The target is a bacterial protein annotated as a transposase putative helix-turn-helix domain-containing protein.

Target sequence: MLKFSYKFRLYPNKTHLQKLESTLELSRELYNSALLHRISAWQKARYHVTYTEQANSLVEVKQVRPEFEEVHSQVLQDVLRRLDKNFRAFFRRLGNGEKPGFPRFKGRNWYKSFCYPQSGWQFLGDRKIQISKIGIIRVKVLVSMLLG

Starting nanobody, numbered sequentially along the chain: QVQLVETGGGLVQTGGSLRLSCKASGRTSIIAFMGWFRQAPGKERDFVAKINWGRSGTTYADSVKGRFTISRDNASNMVYLLMNNLKPEDTAVYYCAATLIFFTSSESPDDYHYWGQGTQVTVSS

The predicted pose of the binder on its target:
Amino acid sequence: MLKFSYKFRLYPNKTHLQKLESTLELSRELYNSALLHRISAWQKARYHVTYTEQANSLVEVKQVRPEFEEVHSQVLQDVLRRLDKNFRAFFRRLGNGEKPGFPRFKGRNWYKSFCYPQSGWQFLGDRKIQISKIGIIRVKVLVSMLLG
Amino acid sequence: QVQLVETGGGLVQTGGSLRLSCKASGRTSIIAFMGWFRQAPGKERDFVAKINWGRSGTTYADSVKGRFTISRDNASNMVYLLMNNLKPEDTAVYYCAATLIFFTSSESPDDYHYWGQGTQVTVSS
């Protein structure tokens, strides 16, 4: 079974750029707020907040901050999964007696990507990709890679 | 990081009115609730009012209900407290406070993450 990975350059217009930048900033802010939530719950009550609890809270997050409705829901869920993965790695290292490295807050220069892990995008052909909440963007193939 | 700055405090006669303002700056996209608290000399910080940032929703302390109005202007990141029919017992330092997403707010100061420096309100007899 052969699997392929493709890398594309996007050619966004001004409106696309604003939405891409807003998506990055909202994702970073969600990550940092979710990290603070876990730290606070542990410091005050020794309680380990779970991914499921935080993901279920996204409904309320969107209610109190409607800006998050402009980001595809699976992108927001992936932000919380990234945080959860970092905590699982921290606890695994701590349990193994390794130098654990506590998850860190992300400054603007340290949060540069977001992910549509399942849905919310469609390749339209003719060098165009449709991305939910962003629009239809022209692309150019840069690299293809056989993954096995 | 969120910075909160209060303005509008001062001296006012009993029965008078005063409008406090709170400007939020910095990473304001994560603010879920804003509130006002007050602290009279020798007393703890008491809840005055809170407002939801994204939806309608205000809560008032019983002692100020019907006299005080909390409001917001999301475009300017401002929260206001209009205080009418002021009484000497309203004399206090008034603080603006904020709670972030993922957190709930309550009438307890312990649920608020960011605080302003405070503004003095003095109501003379």
């Amino acid at each position: 079974m052969l699997k392929f990975s493709y890398k594309f350059r996007l050619y966004p217009n001004k409106t696309h750029l604003q939405k891409l930048e807003s998506t990055l900033e909202l994702s970073r802010e969600l990550y940092n707020s979710a990290l603070l939530h876990r730290i606070s719950a542990w410091q005050k009550a020794r309680y380990h907040v779970t991914y499921t609890e935080q993901a279920n809270s996204l409904v309320e997050v969107k209610q109190v901050r409607p800006e998050f409705e402009e980001v595809h829901s699976q992108v927001l869920q992936d932000v919380l999964r990234r945080l959860d993965k970092n905590f699982r790695a921290f606890f695994r290292r701590l349990g193994n007696g390794e130098k654990p490295g506590f998850p860190r807050f992300k400054g603007r220069n340290w949060y540069k990507s977001f992910c549509y892990p399942q849905s919310g995008w469609q390749f339209l052909g003719d060098r165009k990709i449709q991305i939910s909440k962003i629009g239809i963007i022209r692309v150019k193939v840069l690299v293809s890679m056989l993954l096995g | 990081q969120v910075q909160l700055v209060e303005t509008g405090g001062g001296l006012v006669q009993t029965g008078g009115s005063l409008r406090l303002s709170c400007k939020a700056s910095g990473r304001t996209s994560i603010i879920a609730f804003m509130g006002w608290f007050r602290q009279a000399p020798g007393k703890e910080r008491d809840f005055v009012a809170k407002i939801n940032w994204g939806r309608s929703g205000t809560t008032y302390a019983d002692s100020v209900k019907g006299r005080f109005t909390i409001s917001r202007d999301n475009a300017s990141n401002m929260v206001y407290l209009l205080m009418n029919n002021l009484k000497p017992e309203d004399t206090a330092v008034y603080y603006c406070a904020a709670t972030l997403i993922f957190f709930t707010s309550s009438e307890s100061p312990d649920d608020y993450h960011y605080w302003g420096q405070g503004t003095q309100v003095t109501v003379s007899s």

All structures and binding outcomes described here were computed, and none was measured.

The first step made the binder replacements R27I+F102M. R27, in CDR1, lay against target E29 and near the like-charged R28, while F102, in CDR3, was surrounded by target L30, S33, A34, H37, Q54, S57 and V61. I would call the pair a loss for predicted binding. The variant could not be placed reliably on the target. Flexible methionine may have filled the site less well than a ring, although R27I could also have been responsible.

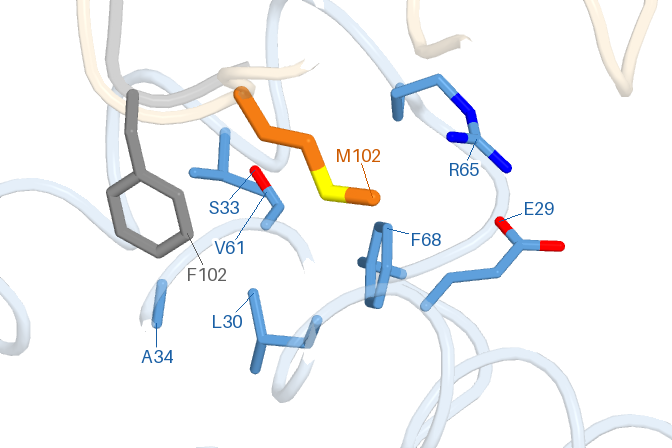
F102M near target L30, S33, V61 and F68, with the old side chain gray, the new one orange and target residues blue. These views use one predicted model apiece and draw its polar contacts as dashes; the discussion ignores those that don't recur across predictions.

G54S+R55G altered CDR2, where G54 formed a backbone-to-backbone hydrogen bond with target V64 and R55 rested on target Q63. Against the baseline, still the starting design, its predicted binding was judged far worse. No dependable complex emerged. Moving the glycine may have changed the loop's preferred shape, and the arginine side chain was lost as well.

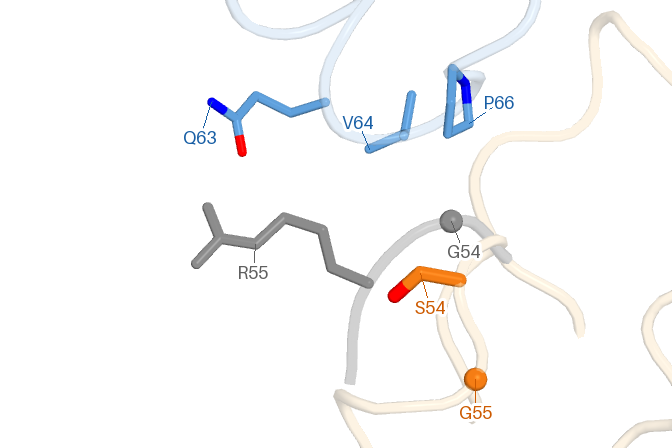
G54S+R55G laid onto the earlier design's pose, beside target Q63, V64 and P66.

A32D+R55I replaced the CDR1 alanine touching target V64 and the arginine touching target Q63. All told, the variant was expected to bind much more weakly. Its position was uncertain, but a charged aspartate beside valine would plausibly have been costly to strip of water.

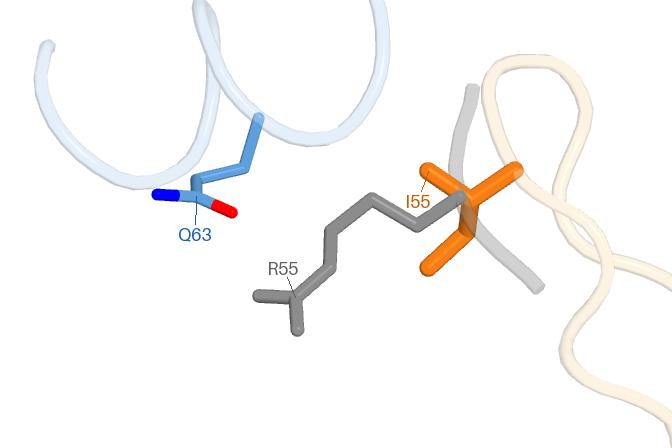
R55I laid onto the earlier design's pose, beside target Q63.

R55A+F102L shortened both the side chain at target Q63 and the one lodged between target L30, H37 and V61. The upshot was far poorer predicted binding, with no trustworthy arrangement of the chains. Every variant lacking R55 had so far fared badly, which suggested a role for the arginine without isolating it.

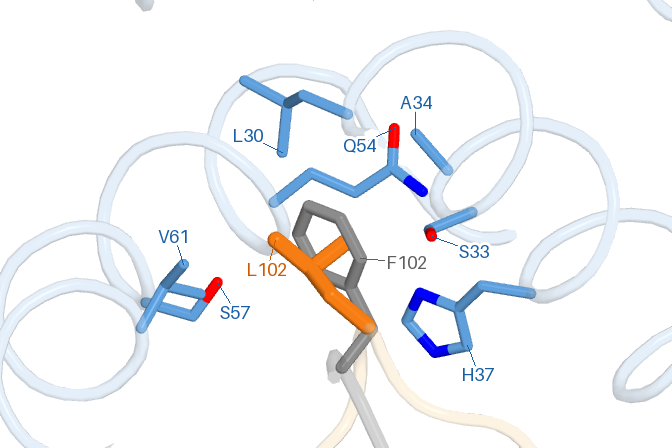
F102L among target L30, S33, H37 and V61.

S29G+I31D changed CDR1 residues whose backbones hydrogen-bonded to R65, in a target loop. I would count it a setback for modelled binding. The complex was not confidently resolved. Backbone bonds need no particular side chain, but a flexible glycine and the loss of a hydrophobic residue may have unsettled the loop presenting them.

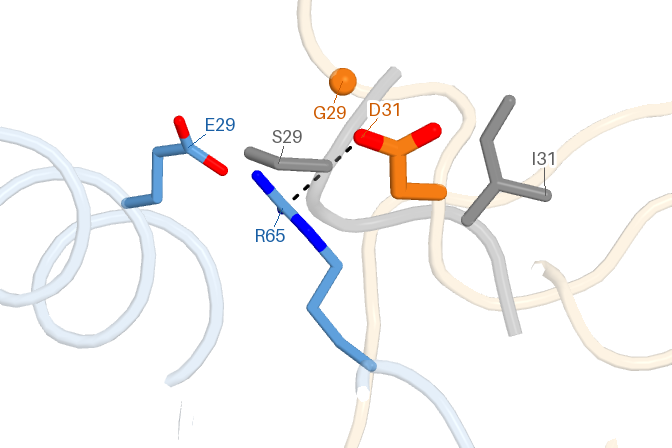
S29G+I31D near target E29 and R65.

In I30V+F103M, the original isoleucine met target E29, and the phenylalanine lay along target L36, H37 and S40. Compared with the baseline, computed binding was much worse. No reliable binding mode was found. Both replacements kept a nonpolar character, so size or shape may have mattered at one or both sites.

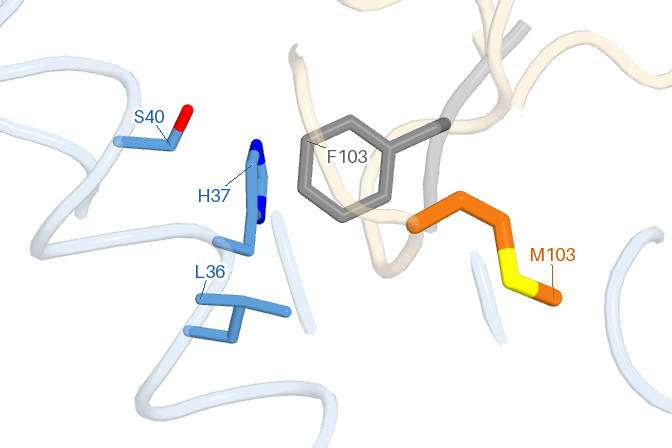
F103M beside target L36, H37 and S40.

R27Q+D110G removed the binder's positive charge near target R28 and E29, and the side chain of CDR3 residue D110, whose backbone bonded to target K44. On balance, it was predicted to bind about as well as the baseline, which was retained. Q27 only grazed target R28, E29 and N32, G110 kept the backbone bond, and binder F103 lost contact with target L36. Relief of repulsion from R28 may have offset the thinner contacts.

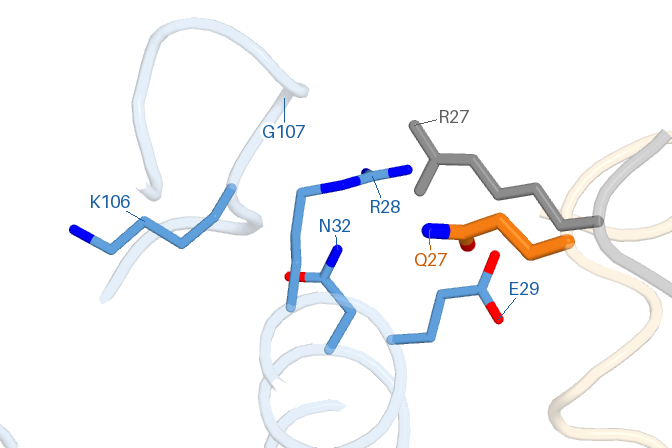
R27Q near target R28, E29 and N32.

S29D+F102L combined a change at the serine bonded to target R65 with one at the phenylalanine beside target L30 and V61. The result was a steep fall in predicted binding. The placement was too uncertain to show whether aspartate reached R65, and nearby acidic target residues such as E29 may have repelled it.

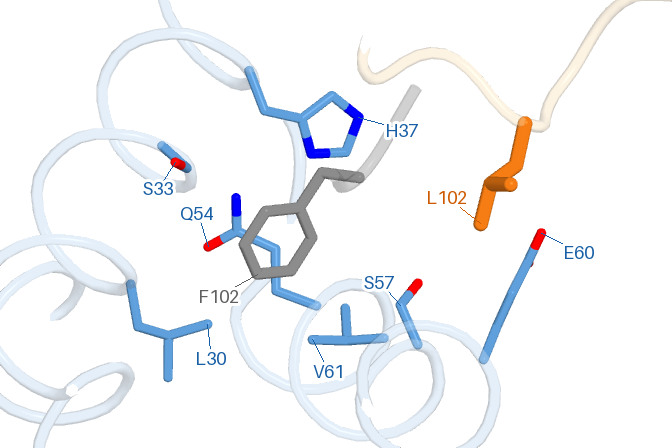
F102L laid onto the earlier design's pose, among target L30, S33, H37 and V61.

S29F+I31V returned to the CDR1 positions whose backbones held target R65. I would rate it a large loss in expected binding. The variant found no convincing position, perhaps because a bulky ring at 29 or a shorter side chain at 31 disturbed the loop.

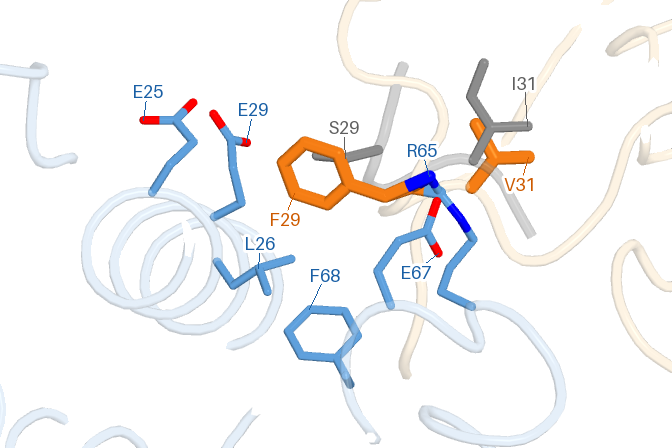
S29F+I31V near target E29, R65 and F68.

F102L+H113Q lay wholly within CDR3. F102 occupied the site lined by target L30, A34, H37 and V61, whereas H113 had no consistent target contact. Its predicted binding was judged better, and it became the baseline.

The binder shifted on the target. L102 made a backbone hydrogen bond to target S33 and nestled against S33, V61, V64, R65 and F68, while Q113 reached target L36. Binder F33 met target V64, and R55 gained contact with target P66 and a salt bridge to E69. In exchange, R27 lost its packing against target E29, and T28 and I31 their bonds to target R65. Since F102L had appeared in earlier losing pairs, its value probably depended on the accompanying replacement.

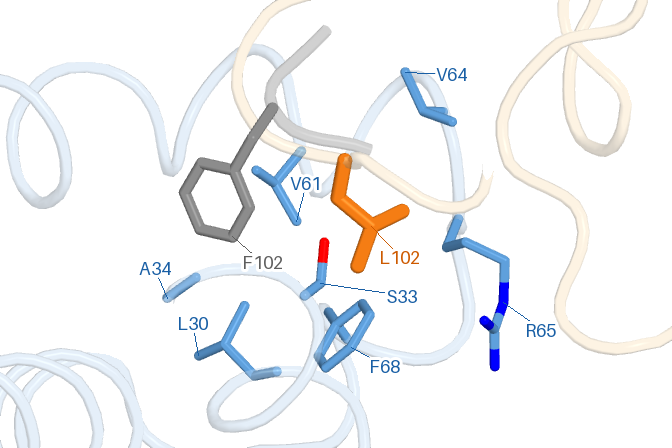
F102L among target S33, V61, V64, R65 and F68.

R55T+L100M changed the arginine now engaging target P66 and E69, and a CDR3 leucine whose backbone bonded to target S33. Overall, the variant was predicted to bind more weakly. M100 kept that bond and added contact with target L36. T55 still touched P66 but could not form the salt bridge, whose loss was the likelier cause.

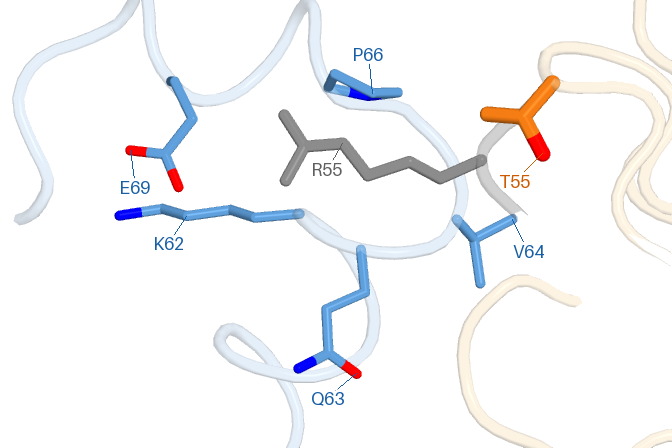
R55T near target P66 and E69.

S29D+Q113L replaced a serine now only brushing target R65 and the glutamine resting on target L36. Predicted binding came out far weaker, and the chains had no well-defined arrangement. Leucine might have been expected to suit L36, so suspicion fell on D29, already part of one unfavorable pair.

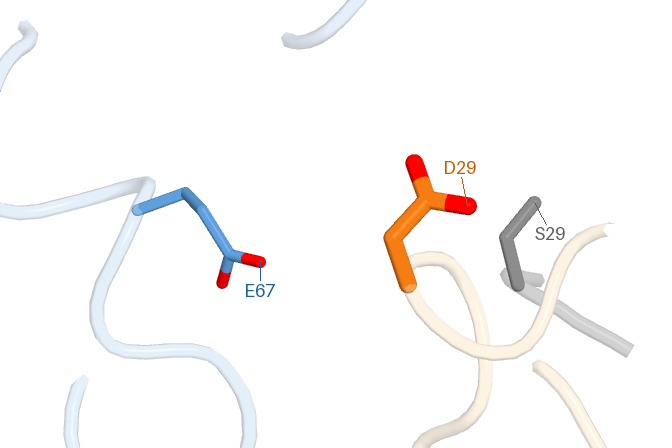
S29D near target E67.

N52E+L102V involved a CDR2 asparagine at the margin of target Q63 and V64, and the leucine set against target V61, R65 and F68. I would call it a major loss for predicted binding. No credible complex was obtained. Valine, shorter and branched nearer the backbone, may have underfilled the site, or the added charge may have been poorly tolerated.

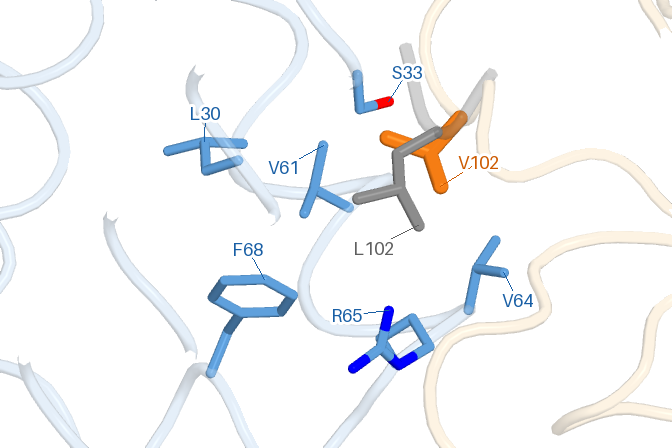
L102V among target S33, V61, V64, R65 and F68.

I101V+S106P altered CDR3, where I101 now lay on target L36 and H37 and S106 hydrogen-bonded to target K44. Relative to the baseline, modelled binding was far worse. V101 merely skimmed target S33 and L36, and P106 made no lasting contact. A new backbone bond from binder I30 to target R65 apparently did not compensate for the lost packing and serine bond.

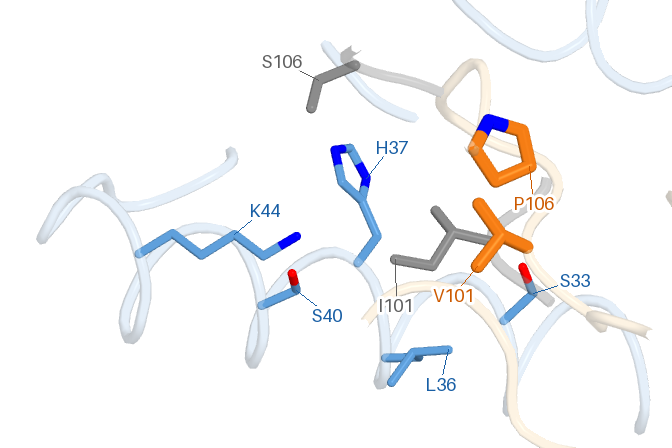
I101V+S106P near target S33, L36, H37 and K44.

F33Y+G54S changed the CDR1 ring touching target V64 and the CDR2 glycine bonded to that residue's backbone. Taken together, the replacements were predicted to strengthen binding, and both entered the baseline. Y33 kept the ring contact, while S54 lost the bond and only lightly touched target V64, R65 and P66. These contacts did not explain the gain, though it showed that S54 could be accommodated in this setting.

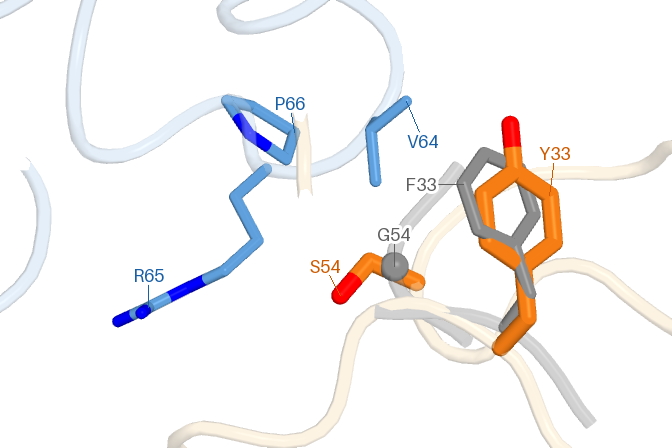
F33Y+G54S near target V64, R65 and P66.

N52S+T104L addressed peripheral residues, with N52 grazing target Q63 and V64 and CDR3 residue T104 grazing target H37. The outcome was weaker predicted binding. S52 remained just within reach of V64, L104 found no stable partner, and binder D110 lost contact with target K44. That distant loss suggested a small rearrangement of CDR3.

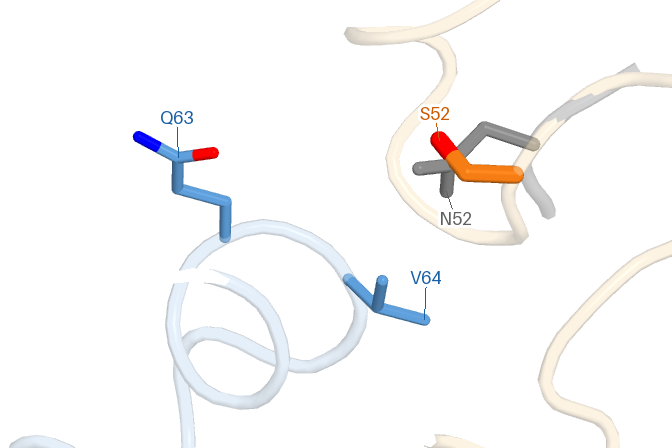
N52S near target Q63 and V64.

L100Q+I101S put polar side chains where L100 bonded to target S33 and touched L36, and where I101 covered target L36 and H37. I would describe it as a severe loss in computed binding. Both new residues made only glancing contact. Binder L102 also parted from target V64 and R65, and F103 from target L80, suggesting that the original nonpolar pair had helped seat its neighbors.

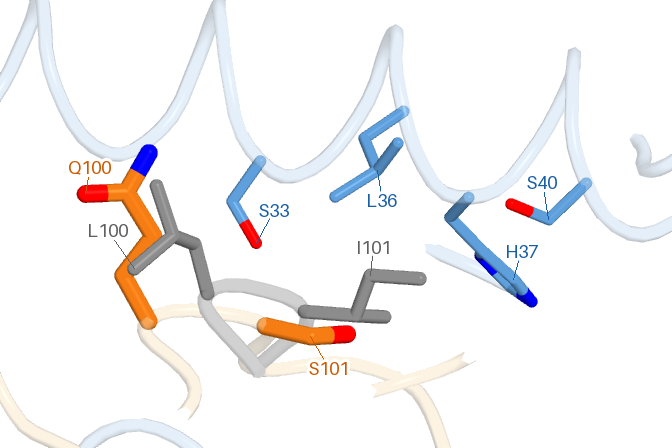
L100Q+I101S beside target S33, L36 and H37.

R27T+L100F replaced an arginine that by now formed salt bridges with target E25 and E29, despite the nearby R28, and the leucine at target S33 and L36. Its predicted binding was judged far worse than the baseline's. T27 made no persistent contact, and F100 kept the backbone bond but lost L36. The missing salt bridges, a poorly fitting ring, or both could have accounted for the decline.

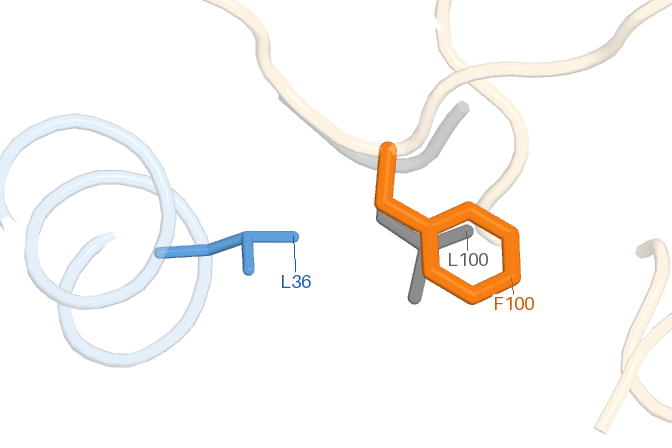
L100F beside target L36.

The best design overall carried F33Y+G54S+F102L+H113Q. It was predicted to bind far better than the starting nanobody, although its modelled interface was only moderately confident.

Final sequence: QVQLVETGGGLVQTGGSLRLSCKASGRTSIIAYMGWFRQAPGKERDFVAKINWSRSGTTYADSVKGRFTISRDNASNMVYLLMNNLKPEDTAVYYCAATLILFTSSESPDDYQYWGQGTQVTVSS

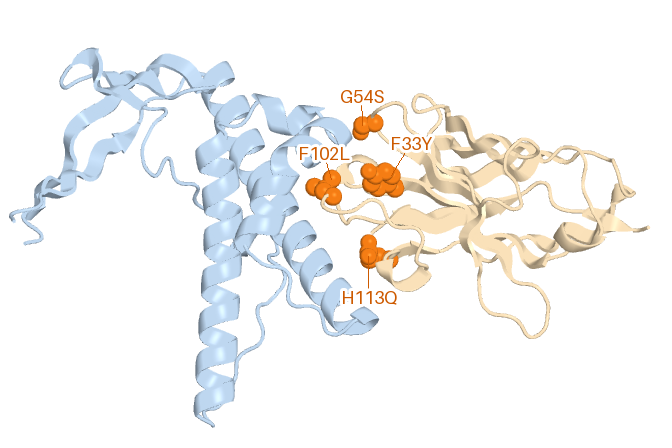
The whole final complex, with the target pale blue, the binder pale orange and side chains differing from the start as orange spheres.

For this target, the predictions favored a hydrophobic CDR3 stretch laid across a largely helical surface. Binder L100 and I101 covered target L36, with I101 also meeting H37, and the backbones of L100 and L102 bonded to target S33. L102 fitted against target V61, V64, R65 and F68. F103 held much of the site first occupied by F102, including target L30, A34, H37, Q54 and V61, and also reached L80. The preferred pattern was thus full-sized aliphatic side chains at 100 to 102, followed by an aromatic ring.

Around this core, the models favored complementary charges: arginine at binder 27 for target E25 and E29, arginine at 55 for target E69, and aspartate at 111 for target K44 and S40. Binder Y33 against target V64, Q113 against L36, I30 against E29, D110 against K44 and the S29 backbone bond to R65 completed the interface.

The predictions argued against polar or smaller residues in the final hydrophobic stretch, a ring at 100, proline at 106, acidic residues at 29, 31 or 32, and loss of R55 or of R27 once it had formed salt bridges. Because every replacement was tested with a partner, these preferences remain inferences about individual positions.